# Minibinder designs against an Fe2OG dioxygenase domain protein from Chrysotila carterae

The binder covers a largely hydrophobic patch of β-sheet on the target, an Fe2OG dioxygenase domain-containing protein from Chrysotila carterae, along with an exposed strand edge and neighbouring helix and loop residues. Every structure and outcome here comes from prediction, and none from a binding experiment.

Target sequence: MCTASSTQNQPLSRLTTFQYKAGEDLGLDMHTDACDVTLNVCLGKEFVGAGLTLCGLRGAPAGSERRFVYRHAHVRGKALMHLGHHRHGADDIVSGERYNLIMWNKNSTYRLTREFMGKYMQPPSTDRETPDLVCLSYTHDDDYETYKKFPEGKRPRRDQGG

Starting binder, 75 residues: MIEYYNFDNKKLKVKLFKNENGQLEMDITIKKEVKIEDIIKELGKIKKSIFEGFMKAIKKVEPEDAIVIVKISVE

Predicted structure:
Amino acid sequence: MCTASSTQNQPLSRLTTFQYKAGEDLGLDMHTDACDVTLNVCLGKEFVGAGLTLCGLRGAPAGSERRFVYRHAHVRGKALMHLGHHRHGADDIVSGERYNLIMWNKNSTYRLTREFMGKYMQPPSTDRETPDLVCLSYTHDDDYETYKKFPEGKRPRRDQGG
Amino acid sequence: MIEYYNFDNKKLKVKLFKNENGQLEMDITIKKEVKIEDIIKELGKIKKSIFEGFMKAIKKVEPEDAIVIVKISVE
């Protein structure tokens, strides 16, 4: 668990190293983090695939949660810093191994400031556009089946043949 | 060029700015012969000021652009 404050008399951030291997179950459904700011550092090494797709912010009026925002390619020595409330998911790793250092920072007081809330934590909007398909979550979106077939082995939707 | 944060000492340099592609970018340069434990310690000391710079930066961009590309290099 991360904190955004150094006043806790602890190491400043919760650091976790993740290993992602081809042939393992390493893809992640779209979700948000339970922190305020996430830093994700790619340490290498040789791999193919395993990109990170970022979508909009939960509750943000200009960037609805299910709109595509950015696709990040993990490269050794590069990192990505994003808000915890950015919906994001990871593609499967195709080959090789990838190591990432992830830091989660939490500051619930800051998240509740009028400044932050006014821009990034708006109440849900009733205005709905067709979601970007890459941003759909098969575990969090009740209308998933309207747009996509469930991933194989999750719920048999049927016969894409495959 | 708009710079939202700049820190430079003998151990590391950190800049946060909007790059030529309109993306928020943070360049972290590790100075020569600096140990990893010292880098972690220095980042801990300036974490609060980095976050303040980050918050200043995201006020100036659209919500979908509130993403920072971080580049790390060694001198």

The binder's helix lays Phe51 and Phe54 against target Val37, while its fourth strand pairs through the backbone with target Gly77, Ala79 and Met81. In the loop between the two, Ile67 nestles among hydrophobic and aromatic target side chains. All replacements are in the binder, and each variant is compared with the parent, the best design up to that point.

## 1. Met55→Leu + Ile72→Ser

This variant ranks worse. In the parent, helix residue Met55 rests against target Tyr110, and Ile72 both touches target Gly77 and hydrogen-bonds to its backbone. Serine could keep that bond but offers less hydrophobic cover. The variant cannot be placed reliably on the target, so neither replacement can be singled out.

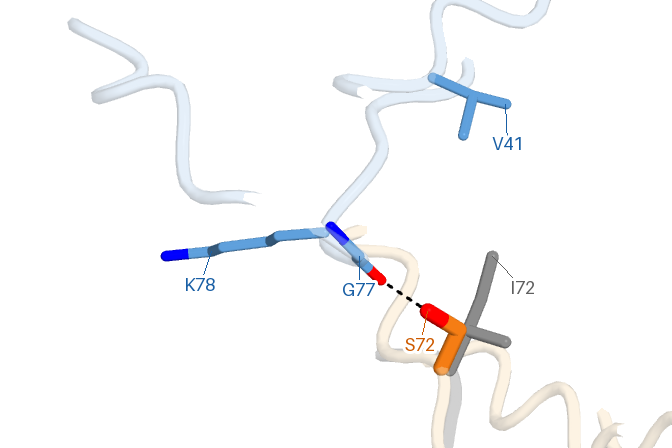
Ile72→Ser near target Val41, Gly77 and Lys78, with the old side chain gray, the new one orange and target residues blue. Only one of the repeated predictions is pictured each time, with dashes for its possible hydrogen bonds; the description keeps to bonds found in a majority of the models.

## 2. Ala66→Glu + Ile72→Tyr

The pair is predicted to be strongly deleterious, and its binding mode is uncertain. Glutamate brings a charge to the loop position that lay against target Leu83, while tyrosine puts a large ring at the end of the paired strand. Either could be a poor fit.

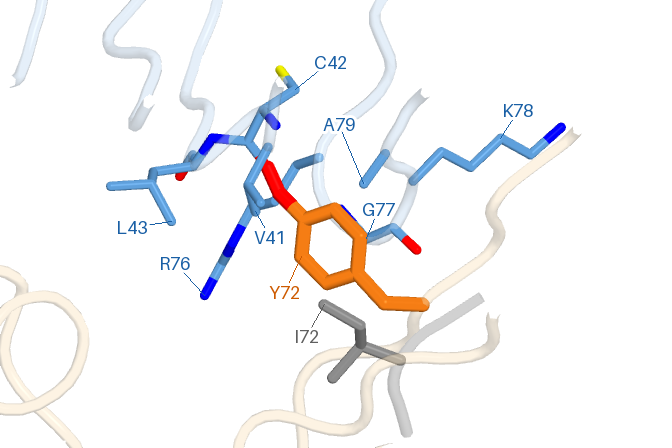
Ile72→Tyr near target Val41, Leu43, Gly77 and Ala79.

## 3. Pro63→His + Lys71→Arg

These replacements are predicted to weaken binding, again without a dependable pose. Pro63 leans on target Lys119 and Tyr120, whereas strand residue Lys71 only grazes target Gly77. Losing proline may loosen the loop, although an effect of the arginine cannot be excluded.

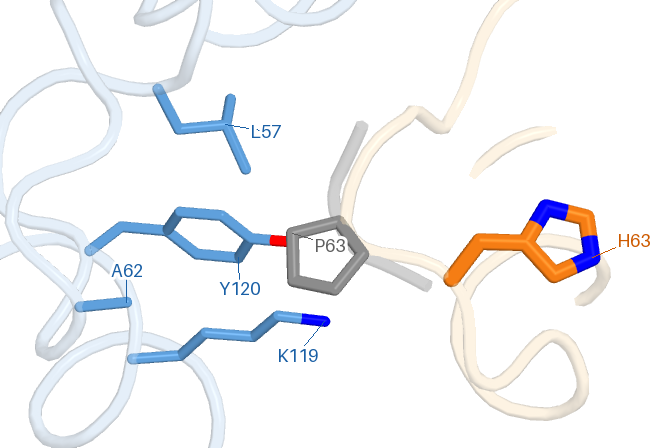
Pro63→His near target Leu57, Lys119 and Tyr120.

## 4. Glu52→Ser + Ile67→Tyr

This variant ranks better and becomes the parent. Tyr67 keeps isoleucine's contacts with target Leu54, Val69 and Tyr70, and trades Leu80 and His86 for His82. A ring with a polar tip plausibly suits this mix of aliphatic and aromatic neighbours. Helix position 52 has no lasting target contact in either form, which points to the tyrosine without isolating it.

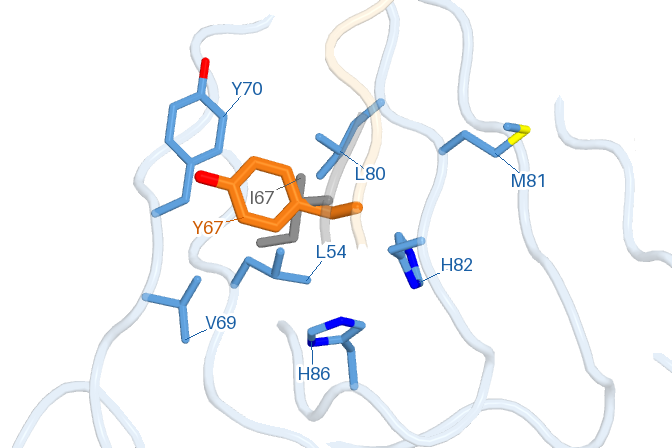
Ile67→Tyr among target Leu54, Val69, Tyr70 and His82.

## 5. Lys47→Ala + Val70→Thr

The prediction is for weaker binding. Helix residue Lys47 lies against target Ser13, and alanine retains only a glancing contact with target Met103. Thr70 preserves valine's backbone bond and contact with target Ala79, but brings a hydroxyl into nonpolar surroundings. Binder Ile50 gains target Met81, while Phe51 loses target Asn107. Both the shorter reach and the added polarity may be costly.

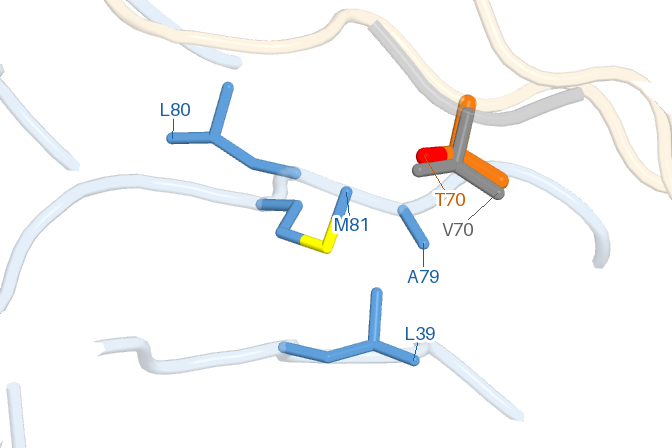
Val70→Thr near target Leu39, Ala79, Leu80 and Met81.

## 6. Ile58→Val + Val68→Ala

Together these are predicted to be beneficial, and both carry forward. In the helix, Val58 keeps target Leu83 but gives up Tyr110. On the strand, Ala68 retains the backbone bond to target Met81 without valine's side-chain contact. Binder Phe54 shifts from target Leu83 to His82, and binder Met55 picks up Leu83. Smaller side chains may let the helix and strand settle more comfortably around target Met81.

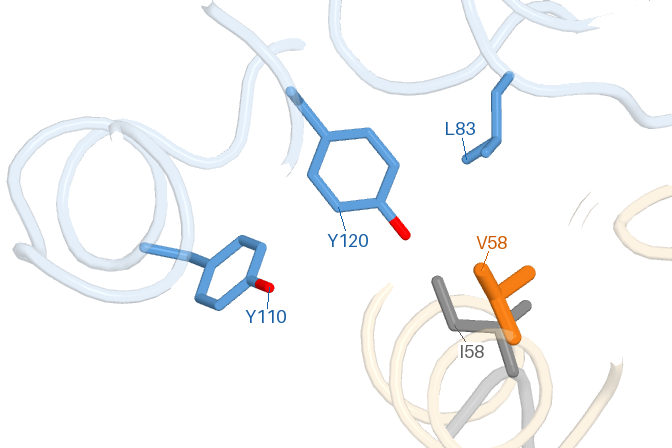
Ile58→Val near target Leu83, Tyr110 and Tyr120.

## 7. Asn9→Ser + Ala66→Leu

This combination ranks worse. Position 9, on the first strand, stays clear of the target. Where Ala66 only brushed target His82, Leu83 and His86, leucine lies against Leu57, Leu83 and Tyr120 and makes a backbone hydrogen bond to His86. Binder Ile40 also gains target Leu15, and binder Tyr67 and Val70 gain target Leu80. These added contacts do not explain the decline.

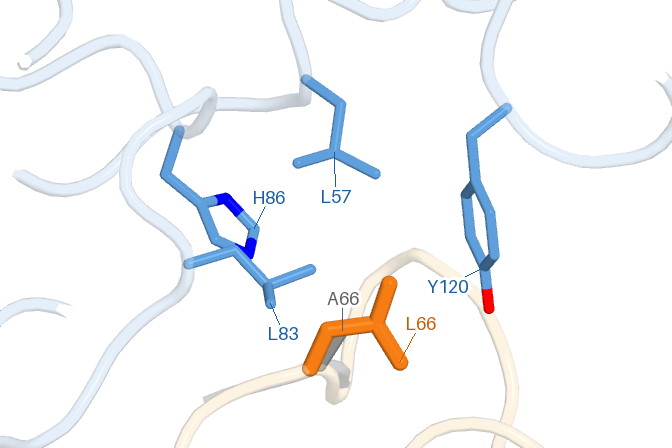
Ala66→Leu near target Leu57, Leu83, His86 and Tyr120.

## 8. Ile50→Met + Ala66→Leu

This pairing is predicted to bind much more weakly. Leu66 again meets target Leu83, Tyr120 and His86, though not Leu57. Helix residue Met50 remains marginal, skimming target Leu39 as well as Met81. Binder Phe51 and Val70 gain target Leu39 and Leu80 respectively, but binder Ile69 loses target Tyr70. Leucine may strain the loop leading into the paired strand, though it is never tested alone.

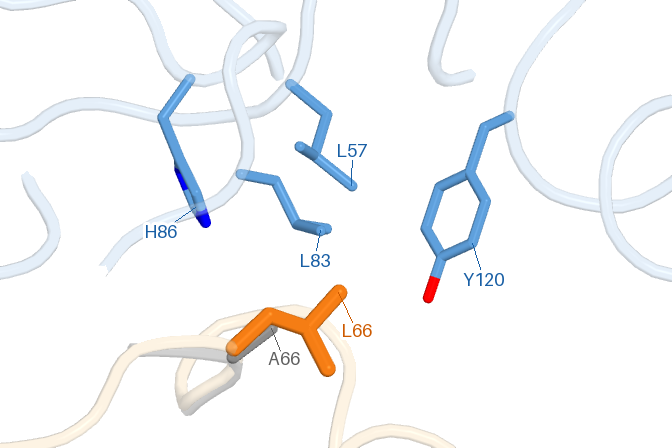
Ala66→Leu, here accompanying Ile50→Met, near target Leu57, Leu83, His86 and Tyr120.

## 9. Tyr67→Leu + Ala68→Tyr

The variant ranks far worse and has no trustworthy placement. It removes the ring that sits among target Leu54, Val69, Tyr70 and His82, and adds one where the binder's backbone bonds to target Met81. Lost packing, crowding or both could be responsible.

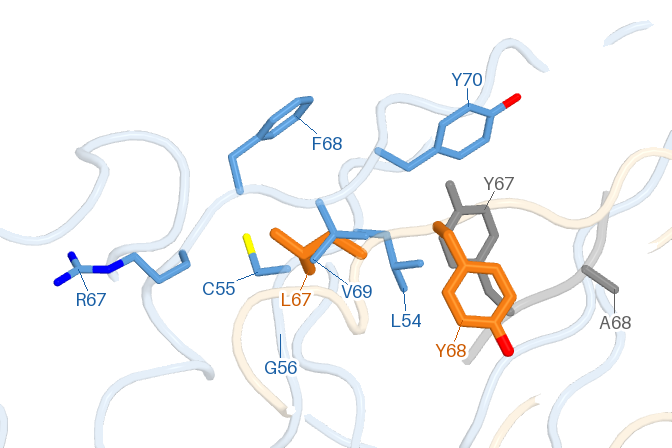
Tyr67→Leu + Ala68→Tyr laid onto the parent's pose, near target Leu54, Val69 and Tyr70.

## 10. Lys48→Arg + Ala68→His

A large loss of binding is predicted, and the docking is unresolved. Helix residue Lys48 has no persistent target contact, and arginine conserves its charge. Suspicion therefore falls on histidine, whose ring may obstruct strand pairing at target Met81.

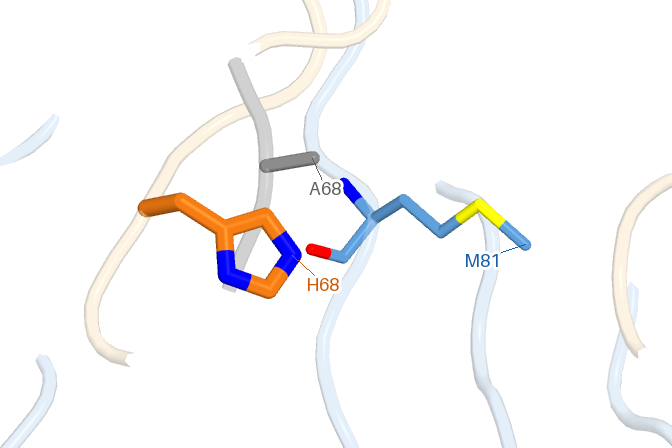
Ala68→His beside target Met81.

## 11. Phe51→Glu + Phe54→Leu

These changes are predicted to be very harmful, leaving no well-defined complex. In the parent, Phe51 covers target Val37, Met81, Met103 and Asn105, and Phe54 adjoins it on target Val37, Met81 and His82. Glutamate would bury a charge on a mostly nonpolar surface, and leucine would cover less than a ring does.

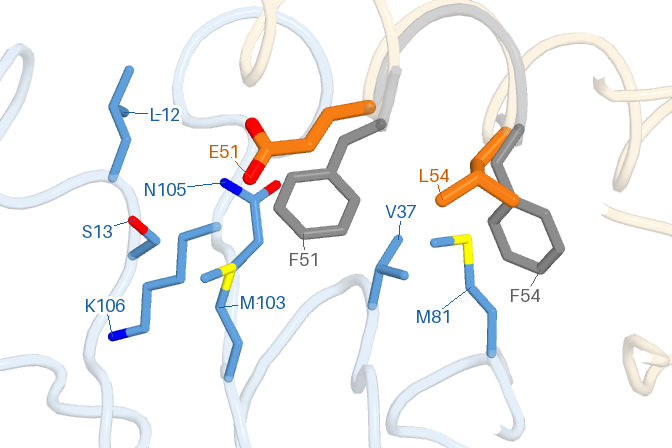
Phe51→Glu + Phe54→Leu laid onto the parent's pose, near target Val37, Met81, Met103 and Asn105.

## 12. Phe51→Asn + Ala68→Tyr

Here the ranking is far worse, with no convincing pose. Asparagine is neutral but small and polar, a poor substitute for phenylalanine over target Val37 and Met103. Tyr68 may also crowd target Met81, so their separate effects remain unknown.

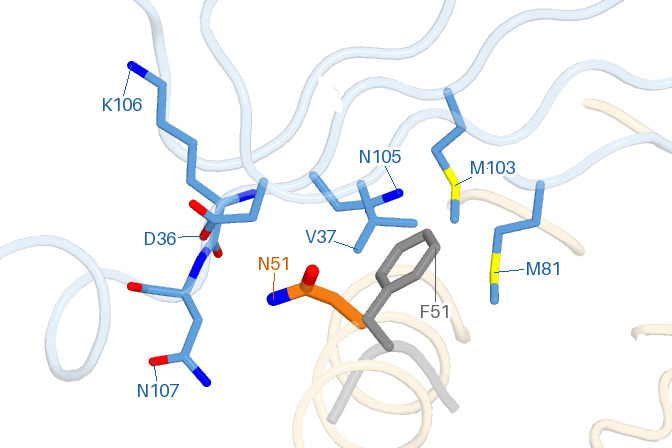
Phe51→Asn near target Val37, Met81, Met103 and Asn105.

## 13. Ile39→Leu + Lys48→Glu

This variant is predicted to bind more tightly and takes over as parent. Unlike lysine, Glu48 hydrogen-bonds to target Ser13 and Asn105, whose hydroxyl and amide are natural donors for a carboxylate. Binder Phe51 also extends to target Leu39. Binder position 39, in the helix, makes no regular target contact before or after, so the new polar bonds are the likelier cause.

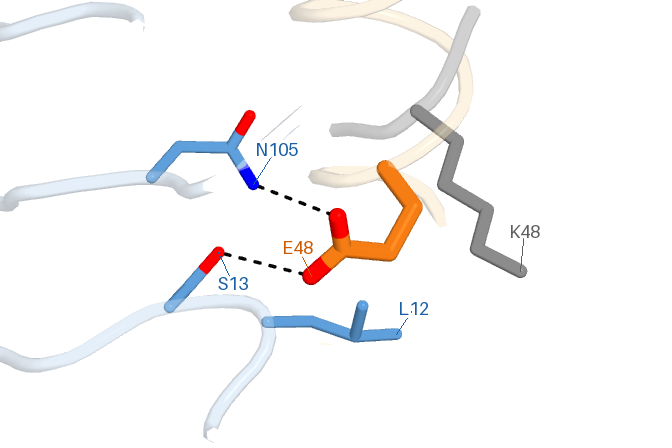
Lys48→Glu near target Leu12, Ser13 and Asn105.

## 14. Glu48→Asp + Ala68→Glu

Binding is predicted to weaken sharply, and the binder's position becomes uncertain. Aspartate keeps the charge but may be too short to reach target Ser13 and Asn105. Glu68 adds both bulk and charge beside target Met81, which could disturb the strand pairing.

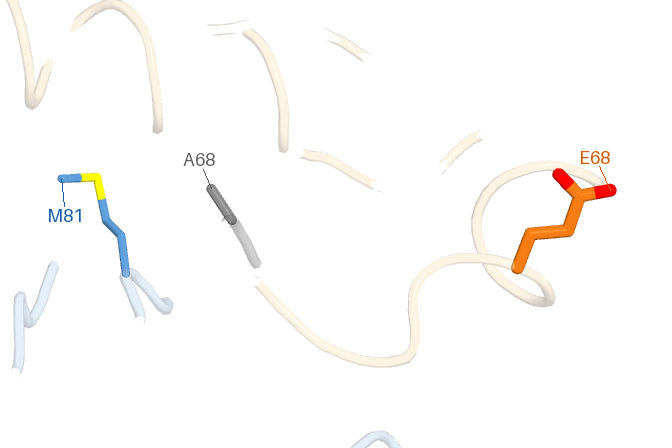
Ala68→Glu laid onto the parent's pose, beside target Met81.

## 15. Ile30→Leu + Met55→Leu

The two are predicted to be helpful and are retained. Position 30, on the third strand, remains off the interface. Leu55 keeps methionine's contacts with target Val37, Asn107 and Tyr110 while releasing Leu83 and Phe116. Binder Ile40 gains target Leu101, and Val58 loses target Tyr120. The contacts alone do not account for the gain, though a less flexible leucine may seat the helix better. Its acceptance here suggests that Ser72 was the problem in variant 1, albeit in a different parent.

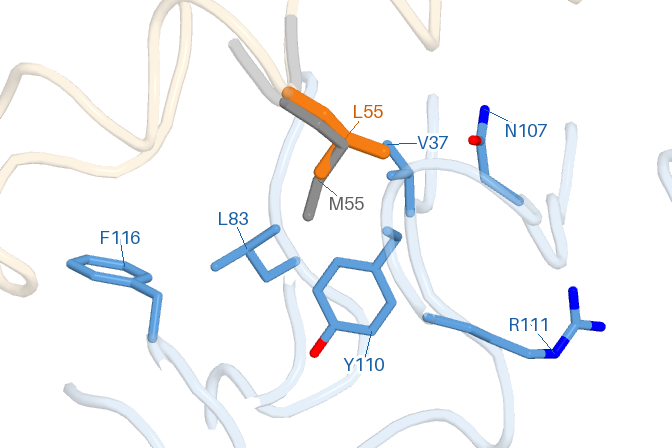
Met55→Leu near target Val37, Leu83, Asn107 and Tyr110.

## 16. Ile2→Lys + Gly44→Leu

This pair is predicted to be neutral, and the parent stands. Position 2, near the binder's N-terminus, stays away from the target. In the helix, Gly44 only just reaches target Leu15, whereas leucine rests on target Met103. That hydrophobic contact brings no evident net benefit.

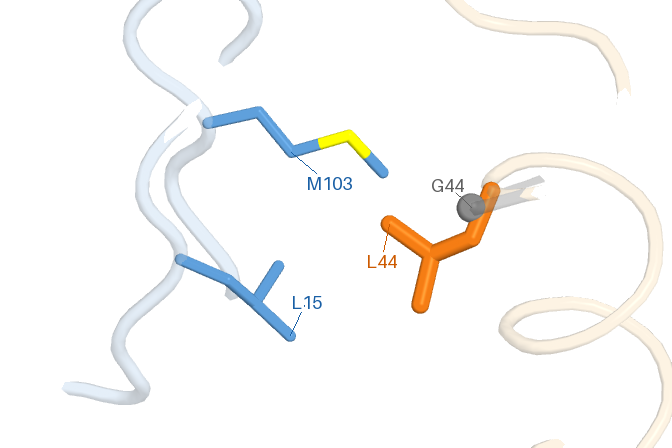
Gly44→Leu near target Leu15 and Met103.

## The best design and what the target favors

Variant 15 is the best overall. It ranks far better than the start and has a confidently predicted interface, carrying Ile30→Leu + Ile39→Leu + Lys48→Glu + Glu52→Ser + Met55→Leu + Ile58→Val + Ile67→Tyr + Val68→Ala.

Final binder: MIEYYNFDNKKLKVKLFKNENGQLEMDITLKKEVKIEDLIKELGKIKESIFSGFLKAVKKVEPEDAYAIVKISVE

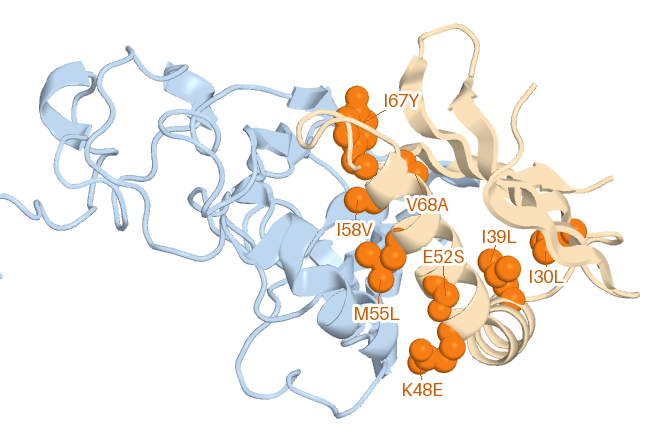
The final complex, with the target pale blue, the binder pale orange and side chains that differ from the start as orange spheres.

Because replacements came in pairs, each preference is an inference. On the binder's helix, the predictions favor phenylalanines at 51 and 54 over target Val37 and Met81, with leucine at 55 toward target Tyr110 and a compact valine at 58. At the polar rim they favor Lys47 beside target Ser13 and Glu48 reaching target Ser13 and Asn105. Binder Ile36 and Ile40 extend the hydrophobic cover to target Leu43, Leu15 and Leu101.

In the loop, the favored residues are Pro63, a small Ala66, and Tyr67 against target Leu54, Val69, Tyr70 and His82. The strand does best with Ala68, Val70 and Ile72, backbone-bonded to target Met81, Ala79 and Gly77 respectively.

The predictions disfavor polar residues at binder position 51, bulky or charged ones at 66 and 68, and departures from aliphatic side chains at 70 and 72. Extra contacts alone do not ensure a better ranking, and smaller side chains can suit this surface when the strand pairing and aromatic core stay intact.